Interface replacements in a minibinder against a STAS/SEC14 domain-containing protein

The target is a STAS/SEC14 domain-containing protein from Myxococcia.

Target sequence: MGQVLFDEKGKPLMRMTYQGSCDDAEWERHIDQMSEWARRGDRYAVVIDAREVGRVPATQRRGIMDWIKSDREHLRANCAGGALIFTTALQQGLWTAISWVTPSPIPVKVFRDVPAAEAWLRGQLETKMAS

Starting binder: GLEKALKKLMDMIENLLDSDDEDKIPSLEEIADALKEALKELSEESGISYSSEDNTPDSLLKKLFEIAEKSDNDEIYKYPLLYKMYENYKKANQ

A model of the two together, with the target as the first chain:
Amino acid sequence: MGQVLFDEKGKPLMRMTYQGSCDDAEWERHIDQMSEWARRGDRYAVVIDAREVGRVPATQRRGIMDWIKSDREHLRANCAGGALIFTTALQQGLWTAISWVTPSPIPVKVFRDVPAAEAWLRGQLETKMAS
Amino acid sequence: GLEKALKKLMDMIENLLDSDDEDKIPSLEEIADALKEALKELSEESGISYSSEDNTPDSLLKKLFEIAEKSDNDEIYKYPLLYKMYENYKKANQ
């Protein structure tokens, strides 16, 4: 019953929202969508709302690490940043471990709420343009 | 000592990445505590001190690698995952 919602209404500020625990098919579909955004060639930034995420099995966690590696150059070229919204120490620990082993090619910062995340990402979009 | 503390830390990181058993997944505070333990052991072995301020996991890991570099400590090379993290740290601080 889990899903990941994608919302482009605020382009170039994109939004992803994790809800519940995804089966492998839905998880793979959401990775394909992340790849599509990174490879589209348009500049963007993403709010990643994980406050309602359920269980993420180890194979799915490795899928995110593999995706970061495979799309590293597209992310570096097109994505100005990612703002992660977490609520638990477990989620923060998981992200910390991932970031140490598979460093993000783009700026990533953790937030508690959407308005703060969006404000920071607008600043990142301006910085990406100036490069 | 240091070997035991590093093994504990590496087991924690491996569980975060590869375990489906929620009881084995450490909290951020438990990760920080394991880093503090490793840092203390390395500091005592090397005689190199470190600041007790800023106890975030990222800061503690940075301090650990800084002392390991200064002391030419070989324990990092015994753990492939730790060595990978160290290589990432070096790239970030070039």

All structures and effects on binding described here are computed, not measured.

1. S19Y/P26L/L28F is made in the starting design, the first parent. In a binder loop, S19 makes a backbone hydrogen bond to target R61 and P26 grazes target L90, while L28 in helix 2 rests on target Q92. The modelled interface deteriorates sharply. Y19 keeps the bond, L26 makes only glancing contacts, and F28 adds packing and a backbone hydrogen bond with target A89. Binder L16 loses target G93, but the contacts offer little explanation for so large a decline.

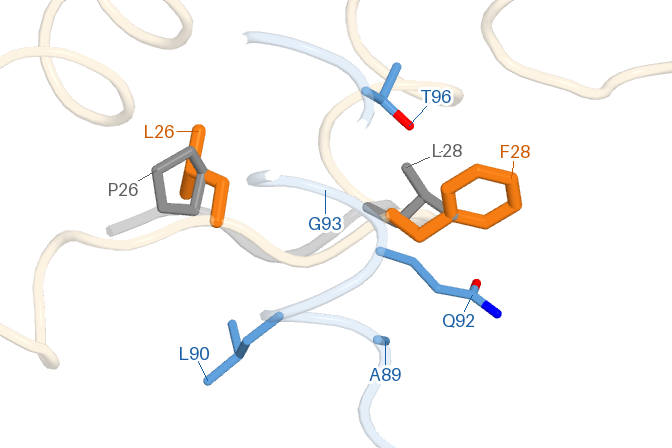
L28F and P26L near target A89, L90 and Q92, with old side chains gray, new ones orange and target residues blue. These views use one predicted model apiece and draw its polar contacts as dashes; the text follows the consensus of the predictions, so the two can differ.

2. L16H/L17F/E22H changes two helix 1 leucines and a loop glutamate. L16 lies against target G93, L94 and A97, L17 covers target M65, A97, I98 and V101, and E22 forms a salt bridge with target R55. The result is a large deterioration of the modelled interface. H16 and F17 keep those partners, while H22 trades the salt bridge for packing and a hydrogen bond to the target V56 backbone. A polar ring on a nonpolar patch and the missing charge pair are both plausible costs.

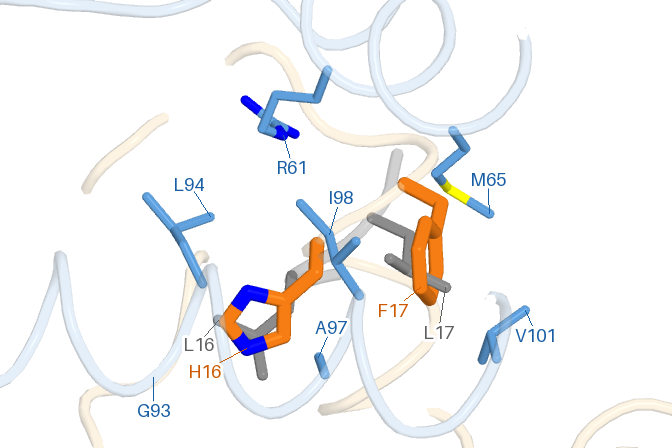
L17F and L16H beside target M65, L94, A97 and I98.

3. In I13V/D18E/K91E, helix 1 residue I13 starts against target W100, D18 pairs with target R62, and K91 in helix 5 has no steady contact. The modelled interface improves, and this becomes the parent. V13 still meets W100, whereas E18 gives up the salt bridge. Binder L81 slips off target V101, and binder K84 no longer sits near target K69. Less repulsion between those lysines may help, though no single replacement can be credited.

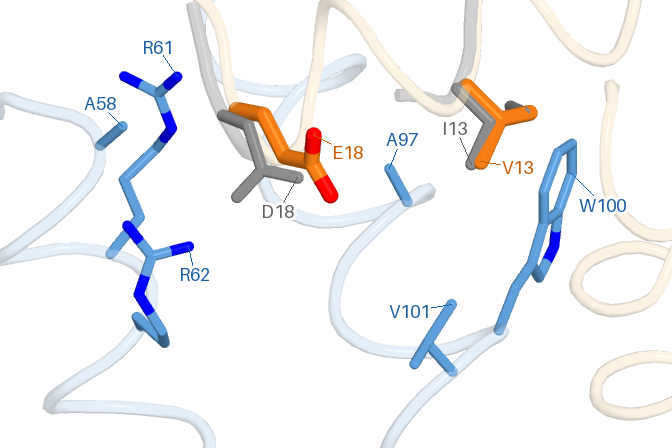
D18E and I13V with target A58, R61, R62 and W100.

4. L16H/L17G/E18D alters both leucines on the patch around target A97, along with E18, which brushes target A58, R61 and R62. The modelled interface deteriorates severely, and the binder cannot be placed reliably. Glycine removes a hydrophobic side chain and tends to loosen helices, which probably compounds the polarity of H16.

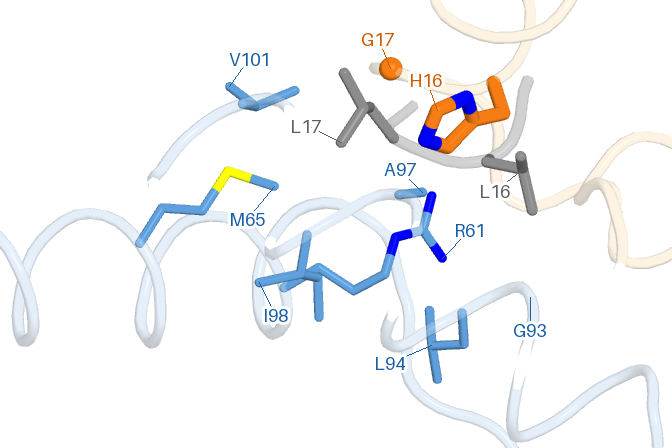
L17G and L16H with target M65, L94, A97 and V101.

5. I25F/E44K replaces a loop isoleucine that touches target L90 and a helix 2 glutamate with no persistent partner. This trial improves the modelled interface, and both replacements are carried forward. F25 reaches target L94 as well as L90, while K44 stays out of contact. The larger ring plausibly covers the two leucines better, although the charge reversal could also contribute.

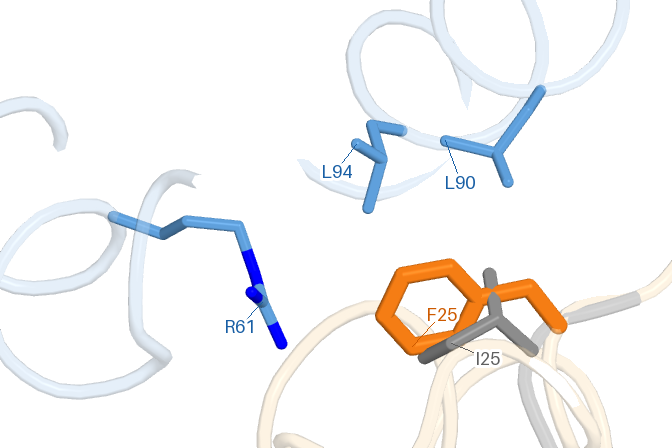
I25F next to target R61, L90 and L94.

6. Of the positions in E14K/L39S/L81Y, only L81 in helix 5 steadily touches the target, lying against V101 again in this parent. E14 is in helix 1 and L39 in helix 2. The modelled interface improves, making this the new parent. Y81 stays on V101 and binder M85 now joins it, while K14 and S39 find no partners. Fuller enclosure of the valine may explain the gain, but indirect effects of the other two replacements remain possible.

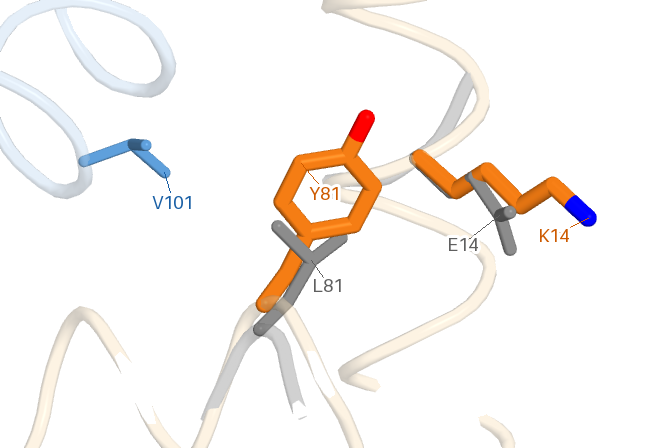
L81Y and E14K, shown with target V101.

7. L28M/M85W changes the leucine on target Q92 and the helix 5 methionine spanning target W100 and V101. A steep deterioration of the modelled interface follows, with no dependable binding arrangement. A rigid indole may not fit where flexible methionine did, though there are no contacts to check this against and M28 may share the cost.

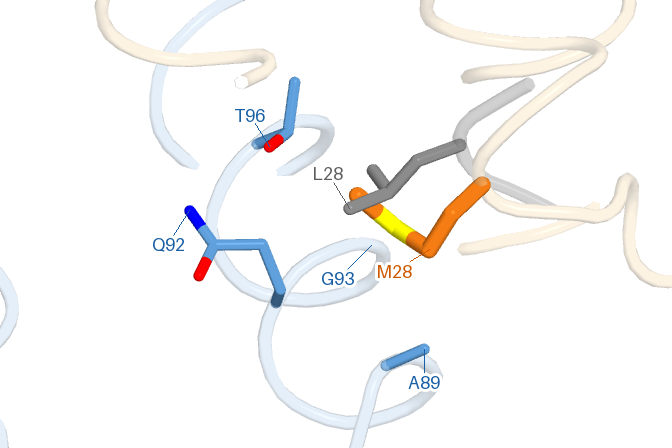
L28M with target A89, Q92, G93 and T96.

8. L61W/K84I involves L61 in helix 3, which abuts target W100, and K84 in helix 5, which skims target V101. The modelled interface deteriorates greatly. W61 contacts W100 and I84 settles against V101, but binder V13 and L35 both lose W100. The added bulk seems to disturb the other side chains cradling the target tryptophan.

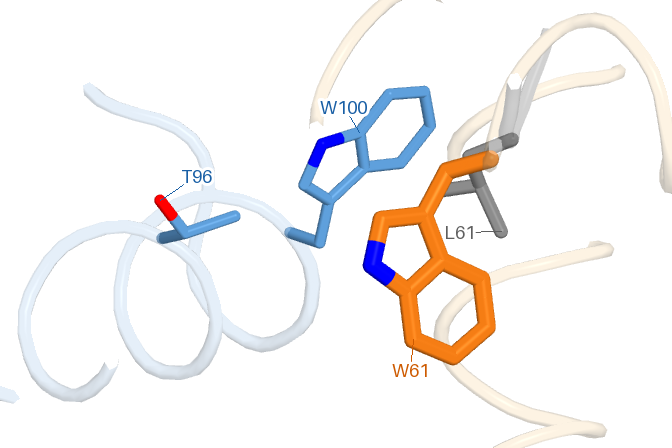
L61W beside target T96 and W100.

9. L16Q/D58V replaces the leucine over target G93, L94 and A97 and the helix 3 aspartate that hydrogen-bonds to target W100. Here the modelled interface deteriorates markedly. Q16 keeps its backbone bond to target R61 but packs only against A97, and V58 touches W100 without a hydrogen bond. Binder L17 also loses target I98, and binder E22 its salt bridge. Both replacements look mismatched, putting an amide on a greasy surface and a hydrocarbon where an acceptor was.

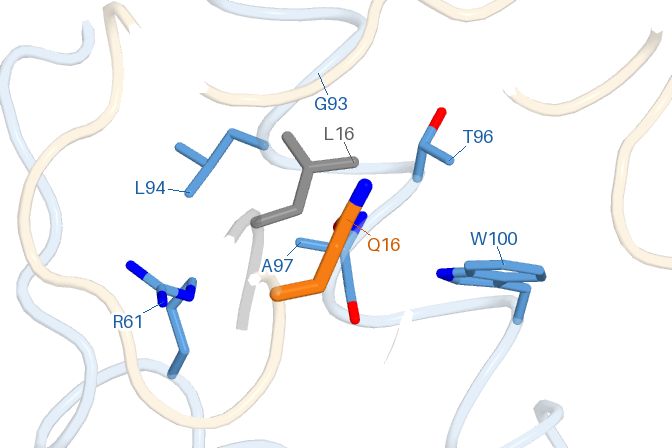
L16Q near target R61, G93, L94 and A97.

10. L17I/S19Y/P57W acts on the leucine spanning target M65, A97, I98 and V101, the serine bonded to target R61, and a helix 3 proline against target W100. The modelled interface deteriorates by a wide margin. I17 no longer reaches V101, and Y19 retains the backbone bond. W57 spreads onto target G93 and T96, while binder L35 loses W100. Poorer reach at 17 and crowding at 57 may both matter.

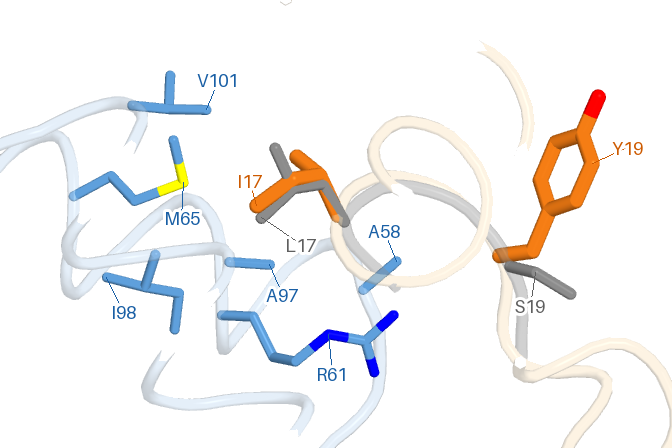
L17I and S19Y with target R61, M65, I98 and V101.

11. K24E/L28P changes a loop lysine with no lasting contact and the leucine on target Q92. The modelled interface is essentially unchanged, and the parent is kept. E24 remains free, and P28 rests on target A89 instead. The Q92 contact therefore looks dispensable, and proline is probably tolerated because it sits near the start of helix 2.

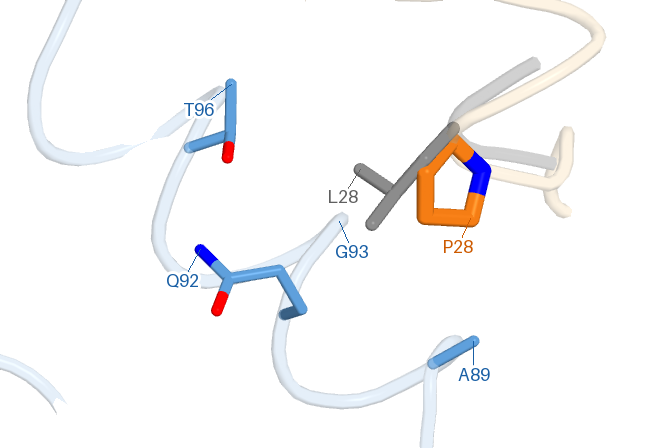
L28P beside target A89 and Q92.

12. In L28Y/L35N/D58Q, the old residues meet target Q92 through L28, and target W100 through both the packing of helix 2 residue L35 and the D58 hydrogen bond. The modelled interface deteriorates heavily. Y28 keeps Q92, but N35 and Q58 only graze W100, and binder Y81 loses target V101. A looser hold on the tryptophan is the likeliest cause.

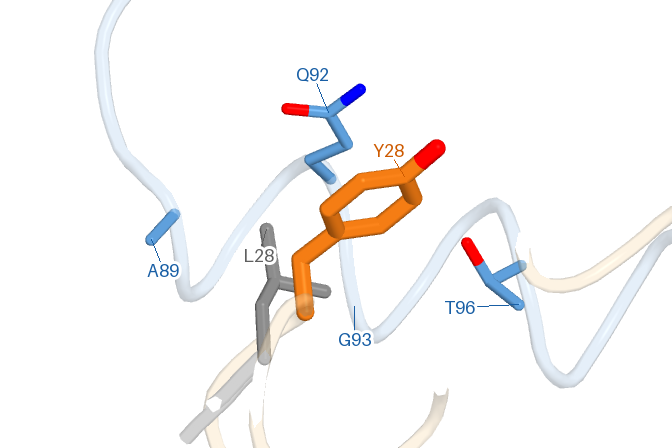
L28Y near target A89, Q92 and T96.

13. L35W/P57L/N88M replaces two residues lining target W100, plus N88 in helix 5, which hydrogen-bonds to the target backbone at W100 and V101 and leans on target P103. The deterioration of the modelled interface is large, leaving the binder's placement uncertain. Methionine cannot reproduce the amide's hydrogen bonds, and W35 may overfill the pocket, but these effects cannot be separated.

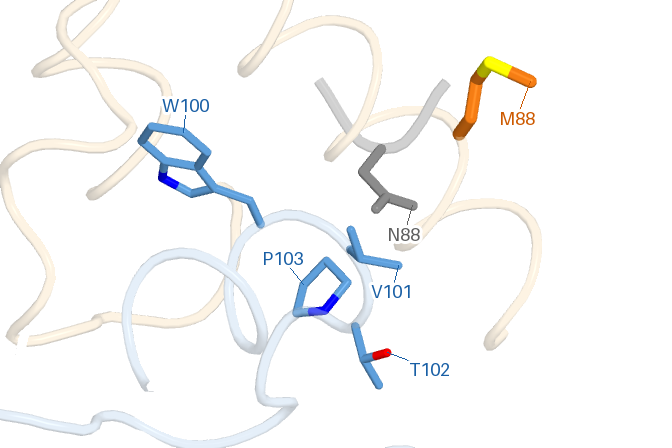
N88M, with the variant superimposed on the parent's pose, beside target W100, V101, T102 and P103.

14. L16I/L28F/D58E revisits the leucine over target G93, L94 and A97, the leucine on target Q92, and the aspartate bonded to target W100. The modelled interface deteriorates substantially. I16 loses G93, which F28 picks up. E58 makes no hydrogen bond, and binder L35 comes away from W100. Branching at 16 and length at 58 may matter even when the chemistry is conserved, although F28 could contribute too.

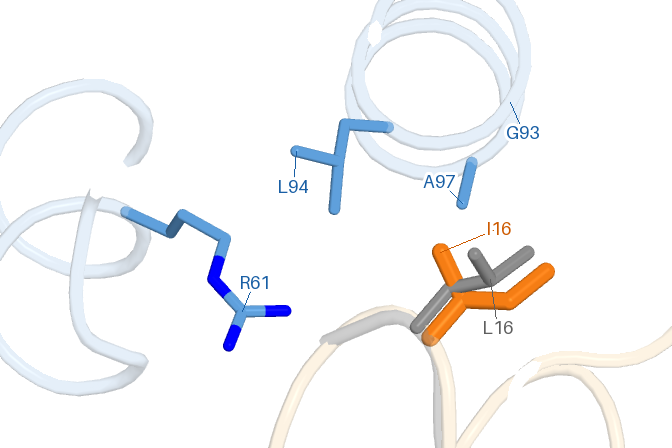
L16I with target R61, G93, L94 and A97.

15. L17A/E22M changes the leucine over target M65, A97, I98 and V101 and the glutamate that pairs with target R55 and, in this parent, touches target L90. This trial brings a sharp deterioration of the modelled interface. A17 loses the whole hydrophobic patch. M22 lies against target R55, V56, L90 and L94, and binder D23 takes over the salt bridge, while binder F25 loses L90 and Y81 loses V101. The new loop contacts apparently cannot repay the lost packing.

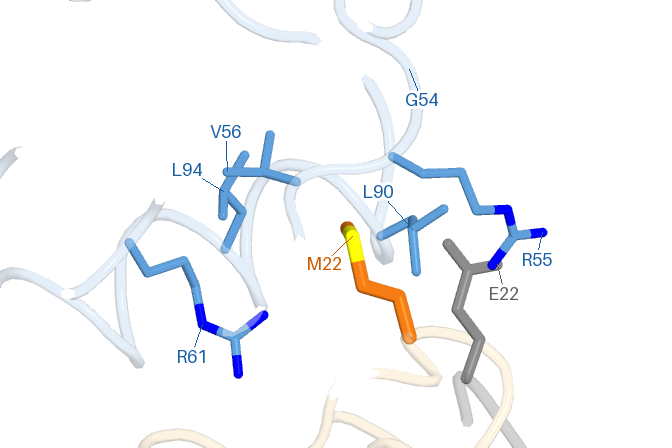
E22M among target R55, V56, L90 and L94.

16. L16H/D20V/M85F alters the leucine beside target A97, the methionine on target W100 and V101, and loop residue D20. That aspartate touches target P57, hydrogen-bonds to the target A58 backbone and forms a salt bridge with target R61. The modelled interface deteriorates drastically, and no trustworthy complex emerges. Valine can make neither polar interaction with its side chain, which probably adds to any misfit of the two new rings.

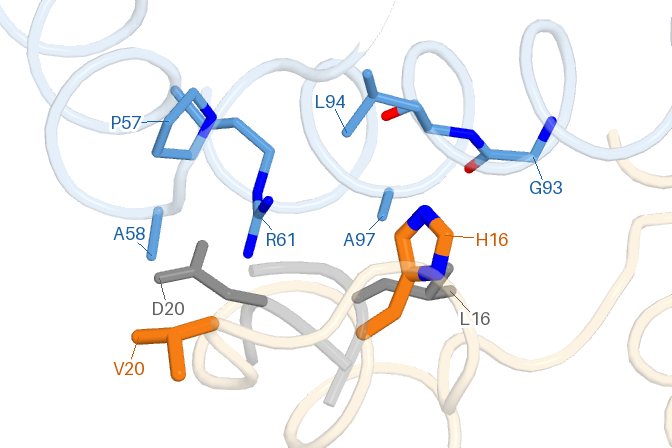
L16H and D20V with target P57, A58, R61 and A97.

The best design comes from trial 6 and carries I13V/E14K/D18E/I25F/L39S/E44K/L81Y/K91E. Its modelled interface is greatly improved over the start and is predicted with confidence.

Final binder: GLEKALKKLMDMVKNLLESDDEDKFPSLEEIADALKEASKELSKESGISYSSEDNTPDSLLKKLFEIAEKSDNDEIYKYPYLYKMYENYKEANQ

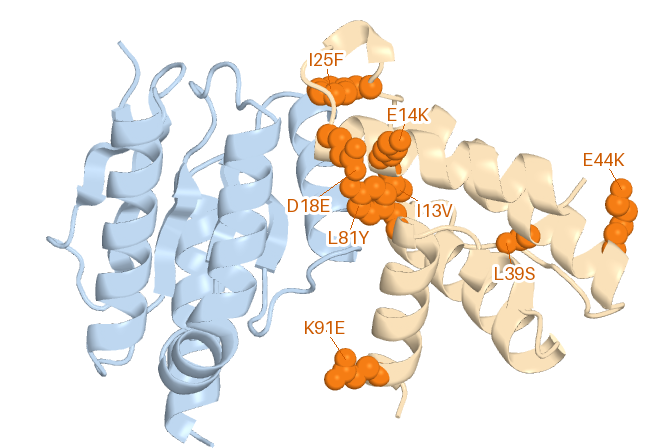
The final complex, with the target pale blue, the binder pale orange and side chains that differ from the start as orange spheres.

The predictions favor a binder that encloses target W100 with modestly sized nonpolar side chains, here V13, I31, L35, P57, L61 and M85. They also favor an aspartate at binder position 58 to hydrogen-bond with that tryptophan, and an asparagine at 88 to engage the adjoining backbone. Leucines at binder positions 16 and 17 cover the hydrophobic surface around target A97. Aromatic rings appear welcome at binder position 25, over target L90 and L94, and at 81, beside target V101. In the binder loop, acidic D20 and E22 complement target R61 and R55, whereas the salt bridge to target R62 appears expendable.

Since every trial combines replacements, these preferences are inferences. Within that limit, the predictions argue against polar, shortened or beta-branched residues in place of the two helix 1 leucines, large aromatics in the pocket for target W100, and loss of the hydrogen bonds around it. Added contacts at the rim do not appear to compensate for disturbing this core.